How do you grip a protein surface crowded with carboxylates? This site on the glycine cleavage system H protein mixes acidic side chains, which are costly to strip of water, with nonpolar groups and stretches of exposed backbone. A binder has to accommodate them all.

The target sequence: MTEIYFSKDHEWIKVDGDEGTVGITTHAQEQLGDVVFVELPEVDAEFAKGDEVAVVESVKAASEIYAPVSGTIIAVNEVLGEEPGKVNASPEDDGWFFKIKINDKGDLSDLMGEDAYKDLTSD

The starting binder, a 117-residue nanobody: QLQLVESGGGLVQAGGSMRLSCAASGSIRGYLMGWHRQAPGKQRELVAAILLRITRYDDSVKGRFTISRDNTKNTVYLQMNSLKVEDTAVYYCARRYIEDGLPYYYWGQGTQVTVSS

In silico complex, binder last:
Amino acid sequence: MTEIYFSKDHEWIKVDGDEGTVGITTHAQEQLGDVVFVELPEVDAEFAKGDEVAVVESVKAASEIYAPVSGTIIAVNEVLGEEPGKVNASPEDDGWFFKIKINDKGDLSDLMGEDAYKDLTSD
Amino acid sequence: QLQLVESGGGLVQAGGSMRLSCAASGSIRGYLMGWHRQAPGKQRELVAAILLRITRYDDSVKGRFTISRDNTKNTVYLQMNSLKVEDTAVYYCARRYIEDGLPYYYWGQGTQVTVSS
């Protein structure tokens, strides 16, 4: 069963069992604009919650992507190296950045569900 | 403005059980909901929290207390079993929100739980 959580830093994580797929939200890519470069982590790299894992760069700005949970990288979306615009076109699906093996699912309690995230991003 | 109203507190003998309810005036789905307690002369402390399917408990209540939620009634519950005198406190319901990257809480008025020996 898959659930989605959102961070205050505008990452999403789709959780299935002990694995999570991580990307940036539709809100985040709208704020960034056209993405031109993505720096992805190495498979098997380990991160603590809150560590910088990846970088996304648009024509306007660069932004860090932080680990929403502690864990080990198990996959990266290699397509983003050649087609960074997928982050804009499909931010919450095909535009995923990396997959992580979650050390402690308790880390998810620091995140938000969809309703809370919508409130955070409301103007 | 979000309102949280606790109910179900009262006097109970040690070893007994009690269920607290927290009715919210708005949605609780996708928000971290929690129960905190404050004993006389002590700081308010987290007892239990729930976000979607993730629950957390203070070590002193693990195995005895269960947090749950009913999203259709916008209500959070705390089932308290095997109560101890040390559980005596005012229990507060909370809903977290994030502002400027920091967590803040809406609080209820609290409900007194008194455990007698």
């Amino acid at each position: 069963m898959t659930e989605i959580y959102f961070s205050k830093d505008h990452e999403w994580i789709k959780v299935d069992g002990d694995e999570g797929t991580v990307g940036i939200t539709t809100h985040a890519q709208e704020q960034l604009g056209d993405v031109v470069f993505v720096e992805l982590p190495e498979v098997d790299a380990e991160f603590a919650k809150g560590d910088e894992v990846a970088v996304v760069e648009s024509v306007k700005a660069a932004s860090e992507i932080y680990a929403p949970v502690s864990g080990t990288i198990i996959a990266v979306n290699e397509v983003l190296g050649e087609e960074p615009g997928k982050v804009n076109a499909s931010p919450e699906d095909d535009g995923w950045f990396f997959k992580i093996k979650i050390n402690d699912k308790g880390d998810l309690s620091d995140l938000m569900g969809e309703d809370a995230y919508k409130d955070l991003t409301s103007d | 403005q979000l309102q949280l109203v606790e109910s179900g507190g009262g006097l109970v003998q040690a070893g007994g059980s009690m269920r607290l309810s927290c009715a919210a005036s708005g949605s609780i789905r996708g928000y971290l909901m929690g129960w905190h307690r404050q004993a006389p002369g002590k700081q308010r402390e987290l007892v239990a929290a729930i976000l979607l399917r993730i629950t957390r408990y203070d070590d002193s209540v693990k195995g005895r207390f269960t947090i749950s939620r009913d999203n259709t009634k916008n209500t959070v519950y705390l089932q308290m079993n095997s109560l101890k005198v040390e559980d005596t406190a005012v229990y507060y319901c909370a809903r977290r929100y994030i502002e400027d990257g920091l967590p803040y809480y809406y609080w209820g008025q609290g409900t007194q739980v008194t455990v007698s020996s």

Every structure and change in binding here is predicted, not measured. Numbering runs sequentially along each chain, without an antibody scheme. Each round changes the parent sequence, meaning the best design so far, and only improvements carry forward.

## Round 1: I54Q

Hypothetically, would I54Q make this binder worse at binding the target, or better?

Prediction: Far worse. Ile54, in the binder's CDR2 loop, rests against target Leu108. With glutamine, no reliable binding pose emerges, perhaps because a polar amide is a poor partner for leucine.

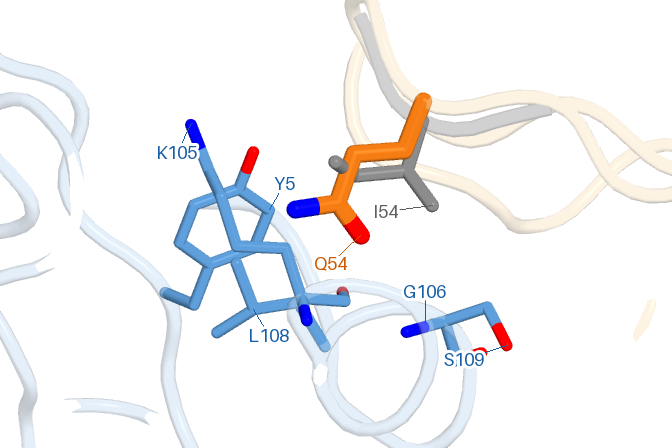
I54Q overlaid on the parent's pose near target Tyr5, Lys105 and Leu108, with the old side chain gray, the new one orange and target residues blue. Each close-up shows one of several predicted models, with close polar atoms joined by dashes; the discussion ignores those that don't recur across predictions.

## Round 2: I54W

Does I54W help the binder stick?

Prediction: No, it makes binding worse. Tryptophan trades the contact with target Leu108 for Gly106, Ser109 and a hydrogen bond to the Lys105 backbone, while binder Leu52 gains contact with target Glu3. Apparently these additions cannot replace the fit against leucine.

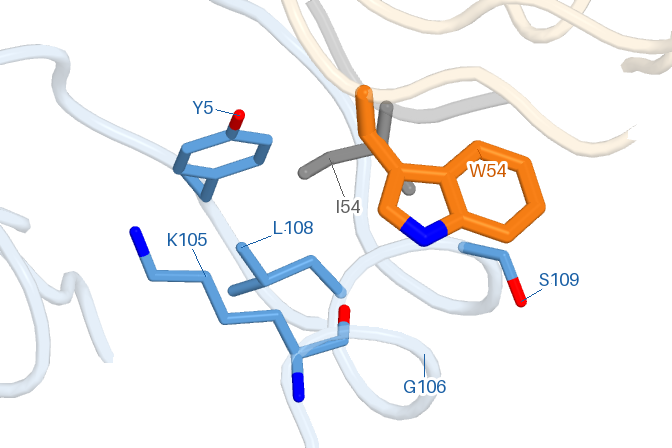
I54W beside target Lys105, Gly106, Leu108 and Ser109.

## Round 3: I98Y

Imagine the parent sequence with only I98Y changed. How would its affinity compare?

Prediction: Much lower. Ile98 in CDR3 lies against target Met112 and Leu120. Tyrosine leaves the binder's placement uncertain, suggesting that its long, hydroxyl-tipped ring suits this greasy patch poorly.

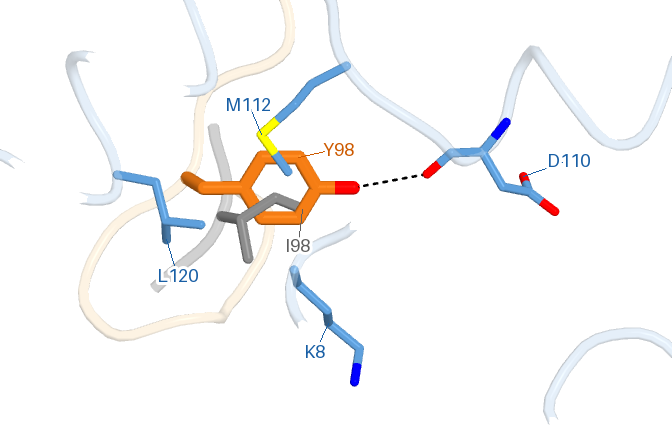
I98Y with target Lys8, Asp110, Met112 and Leu120.

## Round 4: G30Y

Is the G30Y variant a stronger binder?

Prediction: No, far weaker. Gly30 in CDR1 hydrogen-bonds to target Gly113, backbone to backbone. Tyrosine yields no dependable pose, and its ring may be hard to house at such close range.

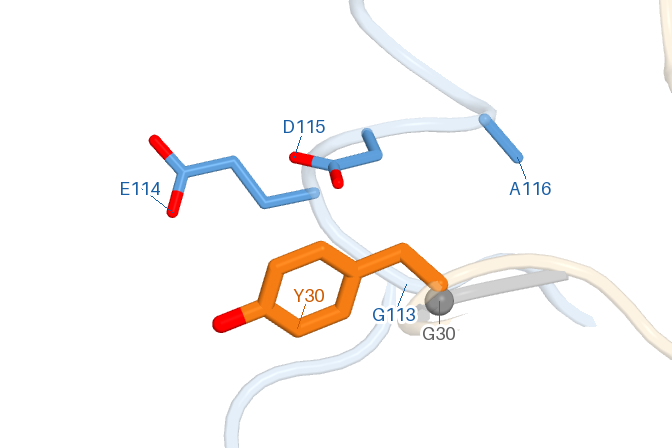
G30Y overlaid on the parent's pose, beside target Gly113 through Ala116.

## Round 5: R96F

How would you describe the impact of R96F on binding?

Prediction: Strongly negative, most likely. Arg96 in CDR3 hydrogen-bonds to the backbone of target Ser109 and Leu111 and leans on Asp110. Phenylalanine's side chain offers neither donors nor positive charge, which may explain why no convincing complex forms.

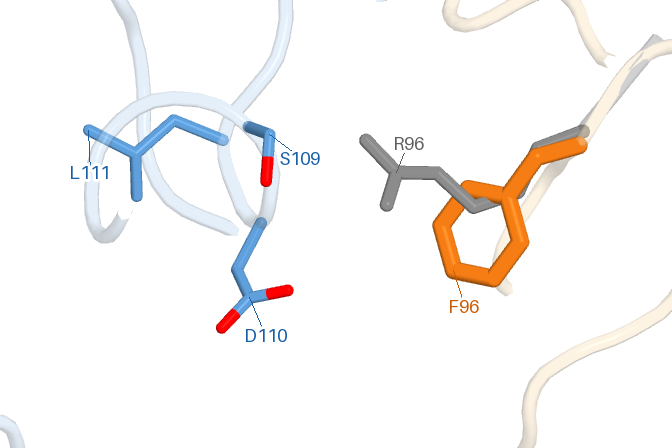
R96F superimposed on the parent's pose, with target Ser109, Asp110 and Leu111.

## Round 6: G30N

Would G30N make this binder better or worse at holding the target?

Prediction: Far worse. Asparagine is much smaller than tyrosine, yet the binder again lacks a reliable pose, where glycine gave it a backbone bond to target Gly113.

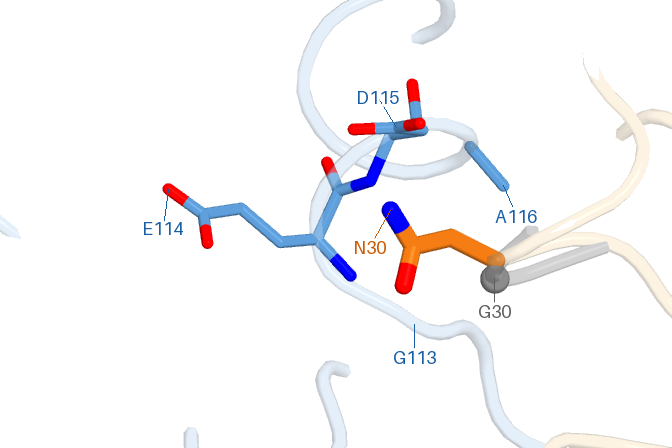
G30N laid onto the parent's pose near target Gly113 and Asp115.

## Round 7: G30D

Does G30D make the binder stick better?

Prediction: No, binding becomes much worse. The parent sequence meets target Gly113 through its backbone here, but this variant cannot be placed with confidence. No contacts are available to explain the loss.

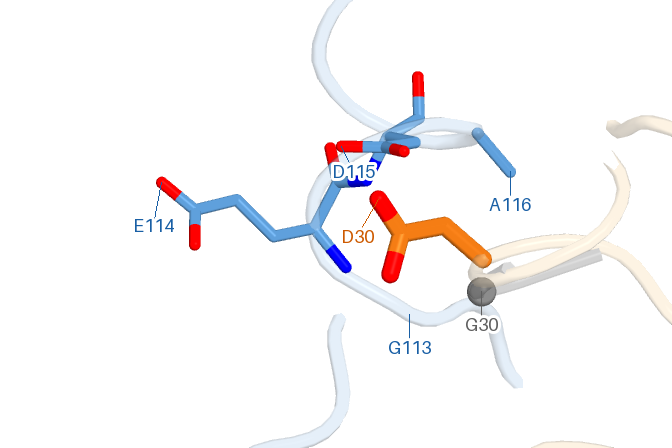
G30D overlaid on the parent's pose, with target Gly113, Glu114 and Asp115.

## Round 8: L51K

Suppose the only difference is L51K. What happens to affinity?

Prediction: It falls sharply. Leu51 in CDR2 nestles against target Tyr5 and Ser109, and lysine gives no trustworthy pose. Even on an acidic target, burying a charge at a packing position is probably costly.

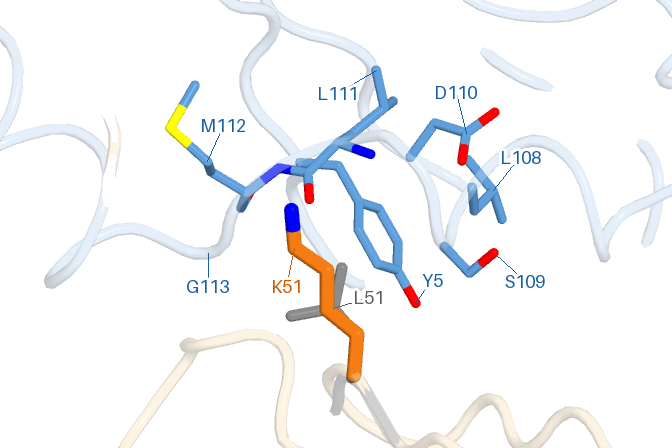
L51K superimposed on the parent's pose, among target Tyr5, Ser109 and Met112.

## Round 9: G30H

Is G30H a stronger binder than its parent?

Prediction: No, much weaker. Histidine also leaves the complex unresolved. In this parent sequence, the backbone approach to target Gly113 seems easily upset by side chains of quite different chemistry.

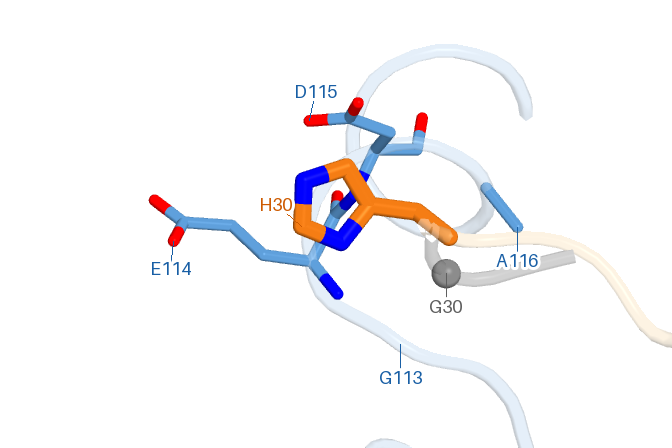
G30H laid onto the parent's pose beside target Gly113 through Ala116.

## Round 10: R53S

What impact does R53S have on binding?

Prediction: Strongly positive, most likely. Arg53 in CDR2 merely rests against target Glu3, whereas serine hydrogen-bonds to it through both backbone and side chain. Elsewhere, binder Tyr31, Leu52 and Ile54 gain packing against target Asp119, Glu3 and Lys105, respectively.

Arginine looks like the natural partner for glutamate, but a small hydroxyl side chain may let the whole loop settle closer. R53S joins the parent sequence.

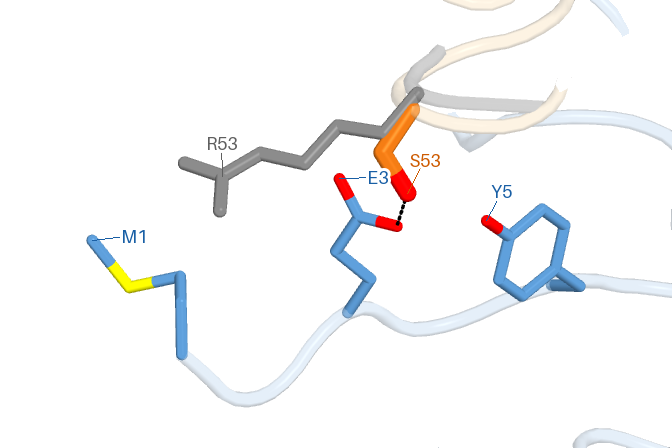
R53S with target Met1, Glu3 and Tyr5.

## Round 11: L52G

Hypothetically, would the binder be worse or better at clinging to the target with L52G?

Prediction: Far worse. Leu52 in CDR2 presses against target Glu3 and Tyr5, which glycine only grazes, and binder Tyr31 loses its packing against target Asp119. The missing side chain probably leaves a gap and may loosen the loop.

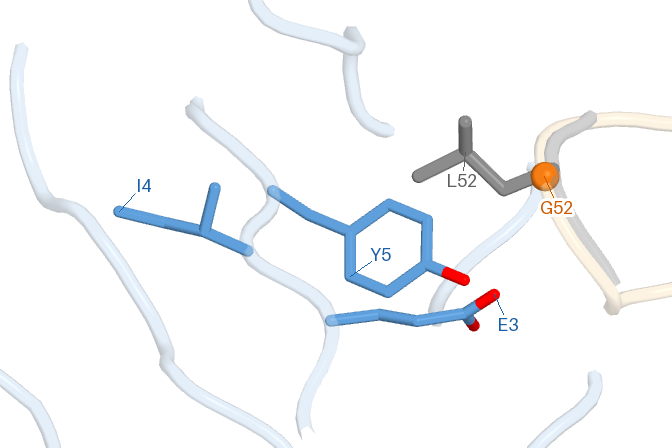
L52G opposite target Glu3, Ile4 and Tyr5.

## Round 12: L32Q

Does L32Q improve the binder's grip?

Prediction: No, binding stays roughly where it was. Leu32 in CDR1 just brushes target Ser109, while glutamine hydrogen-bonds to its backbone. Binder Gly30 and Arg96 add bonds to the backbone of target Ala116 and Asp110, respectively, and binder Leu51 reaches target Leu111.

However, binder Ser27 loses its hydrogen bond to target Asp115. The rearrangement brings no clear net benefit, so Leu32 stays.

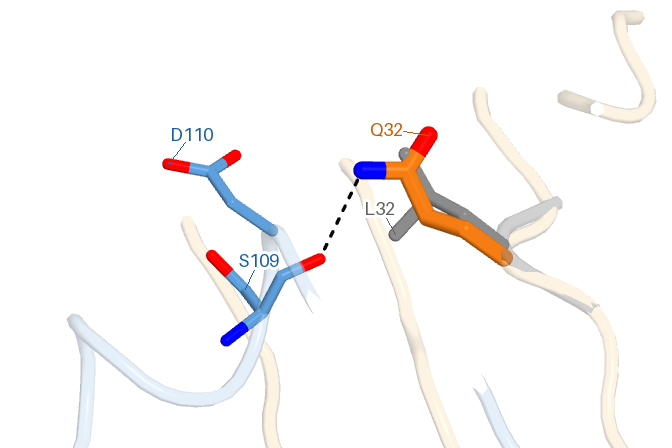
L32Q beside target Ser109 and Asp110.

## Round 13: L51F

Picture a version differing only by L51F. How would its affinity compare?

Prediction: Much lower. Binder Leu51 now touches target Tyr5, Ser109 and Met112. Phenylalanine keeps the hydrophobic character but finds no secure pose, suggesting that shape matters too.

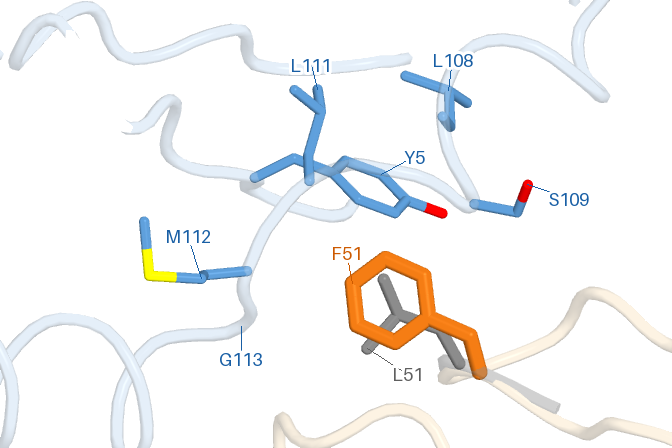
L51F among target Tyr5, Ser109 and Met112.

## Round 14: G30D

With Ser53 in the parent sequence, is the G30D variant a stronger binder?

Prediction: Yes, stronger. Aspartate keeps the backbone bond to target Gly113, packs along Gly113, Glu114 and Asp115, and hydrogen-bonds to the Asp115 backbone. That apparently outweighs the like charge on target Asp115 and the loss of that residue's bond to binder Ser27. G30D is carried forward.

The same change fares badly in round 7, and only R53S separates the two variants. Perhaps a better-seated CDR2 lets CDR1 make use of the aspartate.

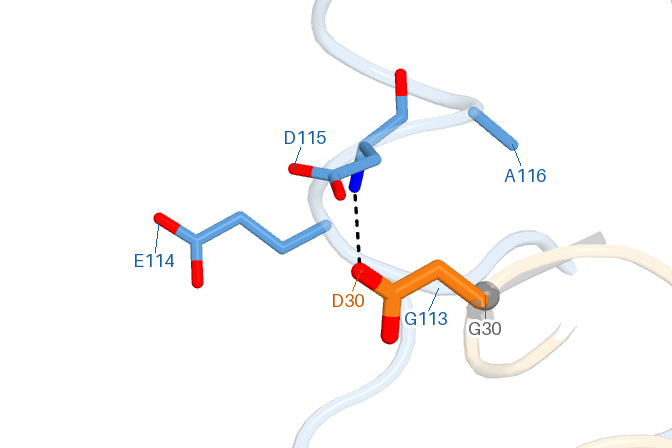
G30D alongside target Gly113, Glu114, Asp115 and Ala116.

## Round 15: L32I

How would you describe the effect of L32I on binding?

Prediction: Strongly negative, most likely. Binder Leu32 now sits against target Ser109, and its isomer gives no reliable pose. Since glutamine is tolerated in an earlier parent, isoleucine's branching next to the backbone may be the trouble.

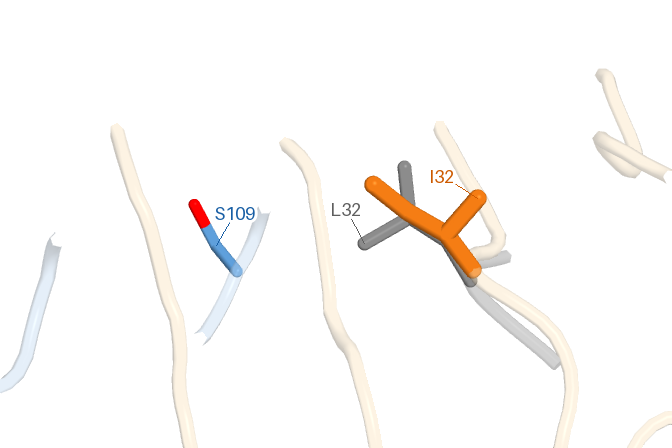
L32I next to target Ser109.

## Round 16: R56Y

Would R56Y leave this binder worse at gripping the target, or better?

Prediction: Worse. Arg56 in CDR2 packs against and hydrogen-bonds to target Ser109, and forms a salt bridge with Asp110. Tyrosine makes no lasting contact, and binder Asp30 slips off target Glu114. Arginine's charge and reach both seem useful here.

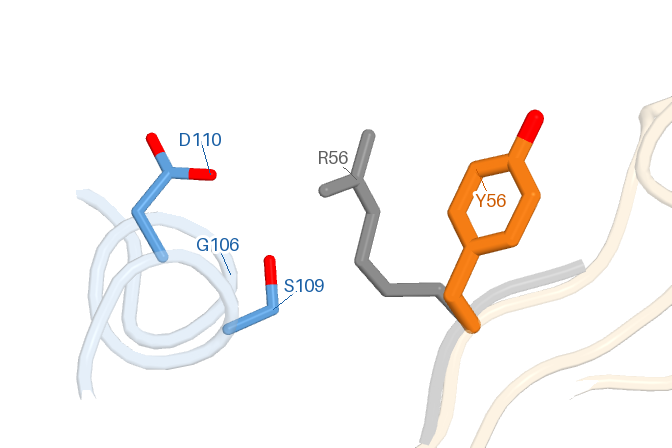
R56Y near target Gly106, Ser109 and Asp110.

## Round 17: L52Y

Does L52Y make the binder stick better?

Prediction: No, binding is about the same. Tyrosine keeps leucine's contacts with target Glu3 and Tyr5, reaches Gly113 and hydrogen-bonds to the Glu114 backbone. Meanwhile, binder Asp30 loses its bond to the target's Asp115 backbone, and binder Leu51 leaves target Ser109. The gains and losses appear to cancel, and Leu52 stays.

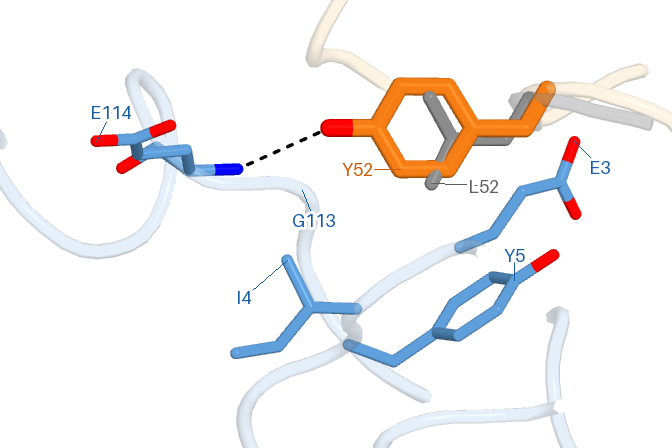
L52Y with target Glu3, Tyr5, Gly113 and Glu114.

## Round 18: L51V

Imagine making only the L51V change. Where would affinity land?

Prediction: Far below that of the parent sequence. Valine keeps leucine's contact with target Ser109 but loses Tyr5, and binder Ile98 parts from target Met112. Valine is probably too short to fill the space.

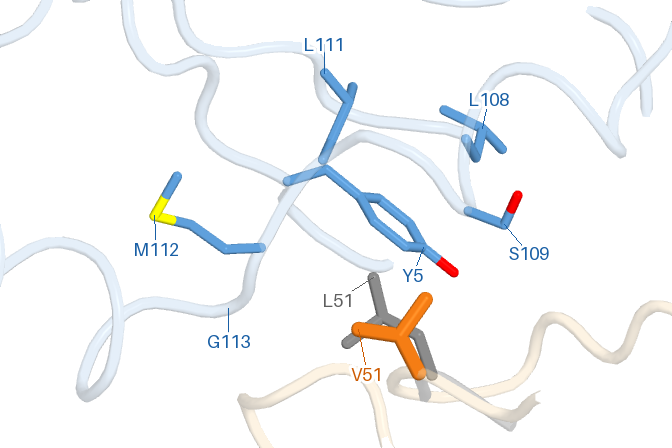
L51V amid target Tyr5, Ser109 and Met112.

## Round 19: S53Y

Is the S53Y variant a stronger binder?

Prediction: No, far weaker. Binder Ser53 hydrogen-bonds to target Glu3, while tyrosine produces no convincing complex. Both carry a hydroxyl, so serine's compactness is the likely advantage, and it stays.

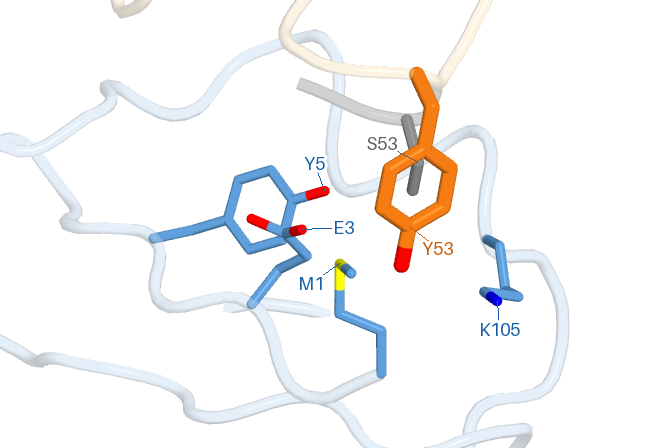
S53Y near target Met1, Glu3, Tyr5 and Lys105.

## What this target wants

The best design combines R53S and G30D and is predicted to bind far better than the start, with a confidently modelled interface.

Its sequence: QLQLVESGGGLVQAGGSMRLSCAASGSIRDYLMGWHRQAPGKQRELVAAILLSITRYDDSVKGRFTISRDNTKNTVYLQMNSLKVEDTAVYYCARRYIEDGLPYYYWGQGTQVTVSS

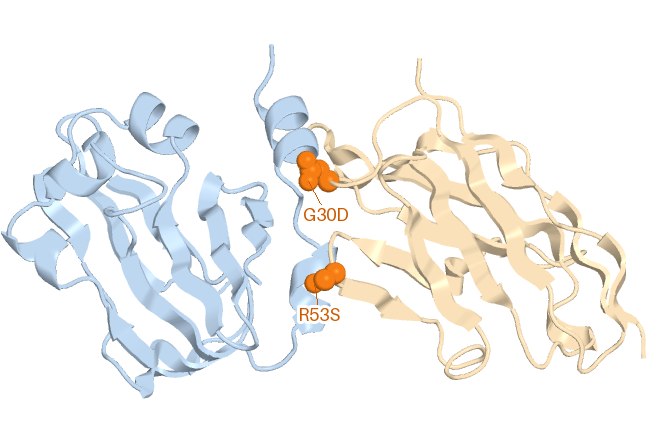
The final complex, with the target pale blue, the binder pale orange and the changed side chains, Asp30 and Ser53, as orange spheres.

The predictions favor well-fitted aliphatic side chains on the nonpolar patches: binder Leu51 against target Tyr5, Ile54 against target Leu108, and Ile98 against target Met112. Binder position 52 appears to need bulk, with leucine or tyrosine serving, while position 32 accepts leucine or glutamine but not isoleucine.

Around that packing, they favor well-placed polar groups. On the binder, that means a small Ser53 bonding to target Glu3, Arg56 pairing with target Asp110, and Arg96 donating to the target's backbone. Binder Tyr31 also bonds to target Asp119, though it is never varied. Aspartate at binder position 30 adds a bond to the target's backbone, but helps only in the design carrying Ser53.

They disfavor aromatic replacements at binder positions 30, 51, 53, 54, 56, 96 and 98, lysine at 51, glutamine at 54, and trimming Leu51 or Leu52. On this acidic surface, the predictions favor local fit over simply adding positive charge.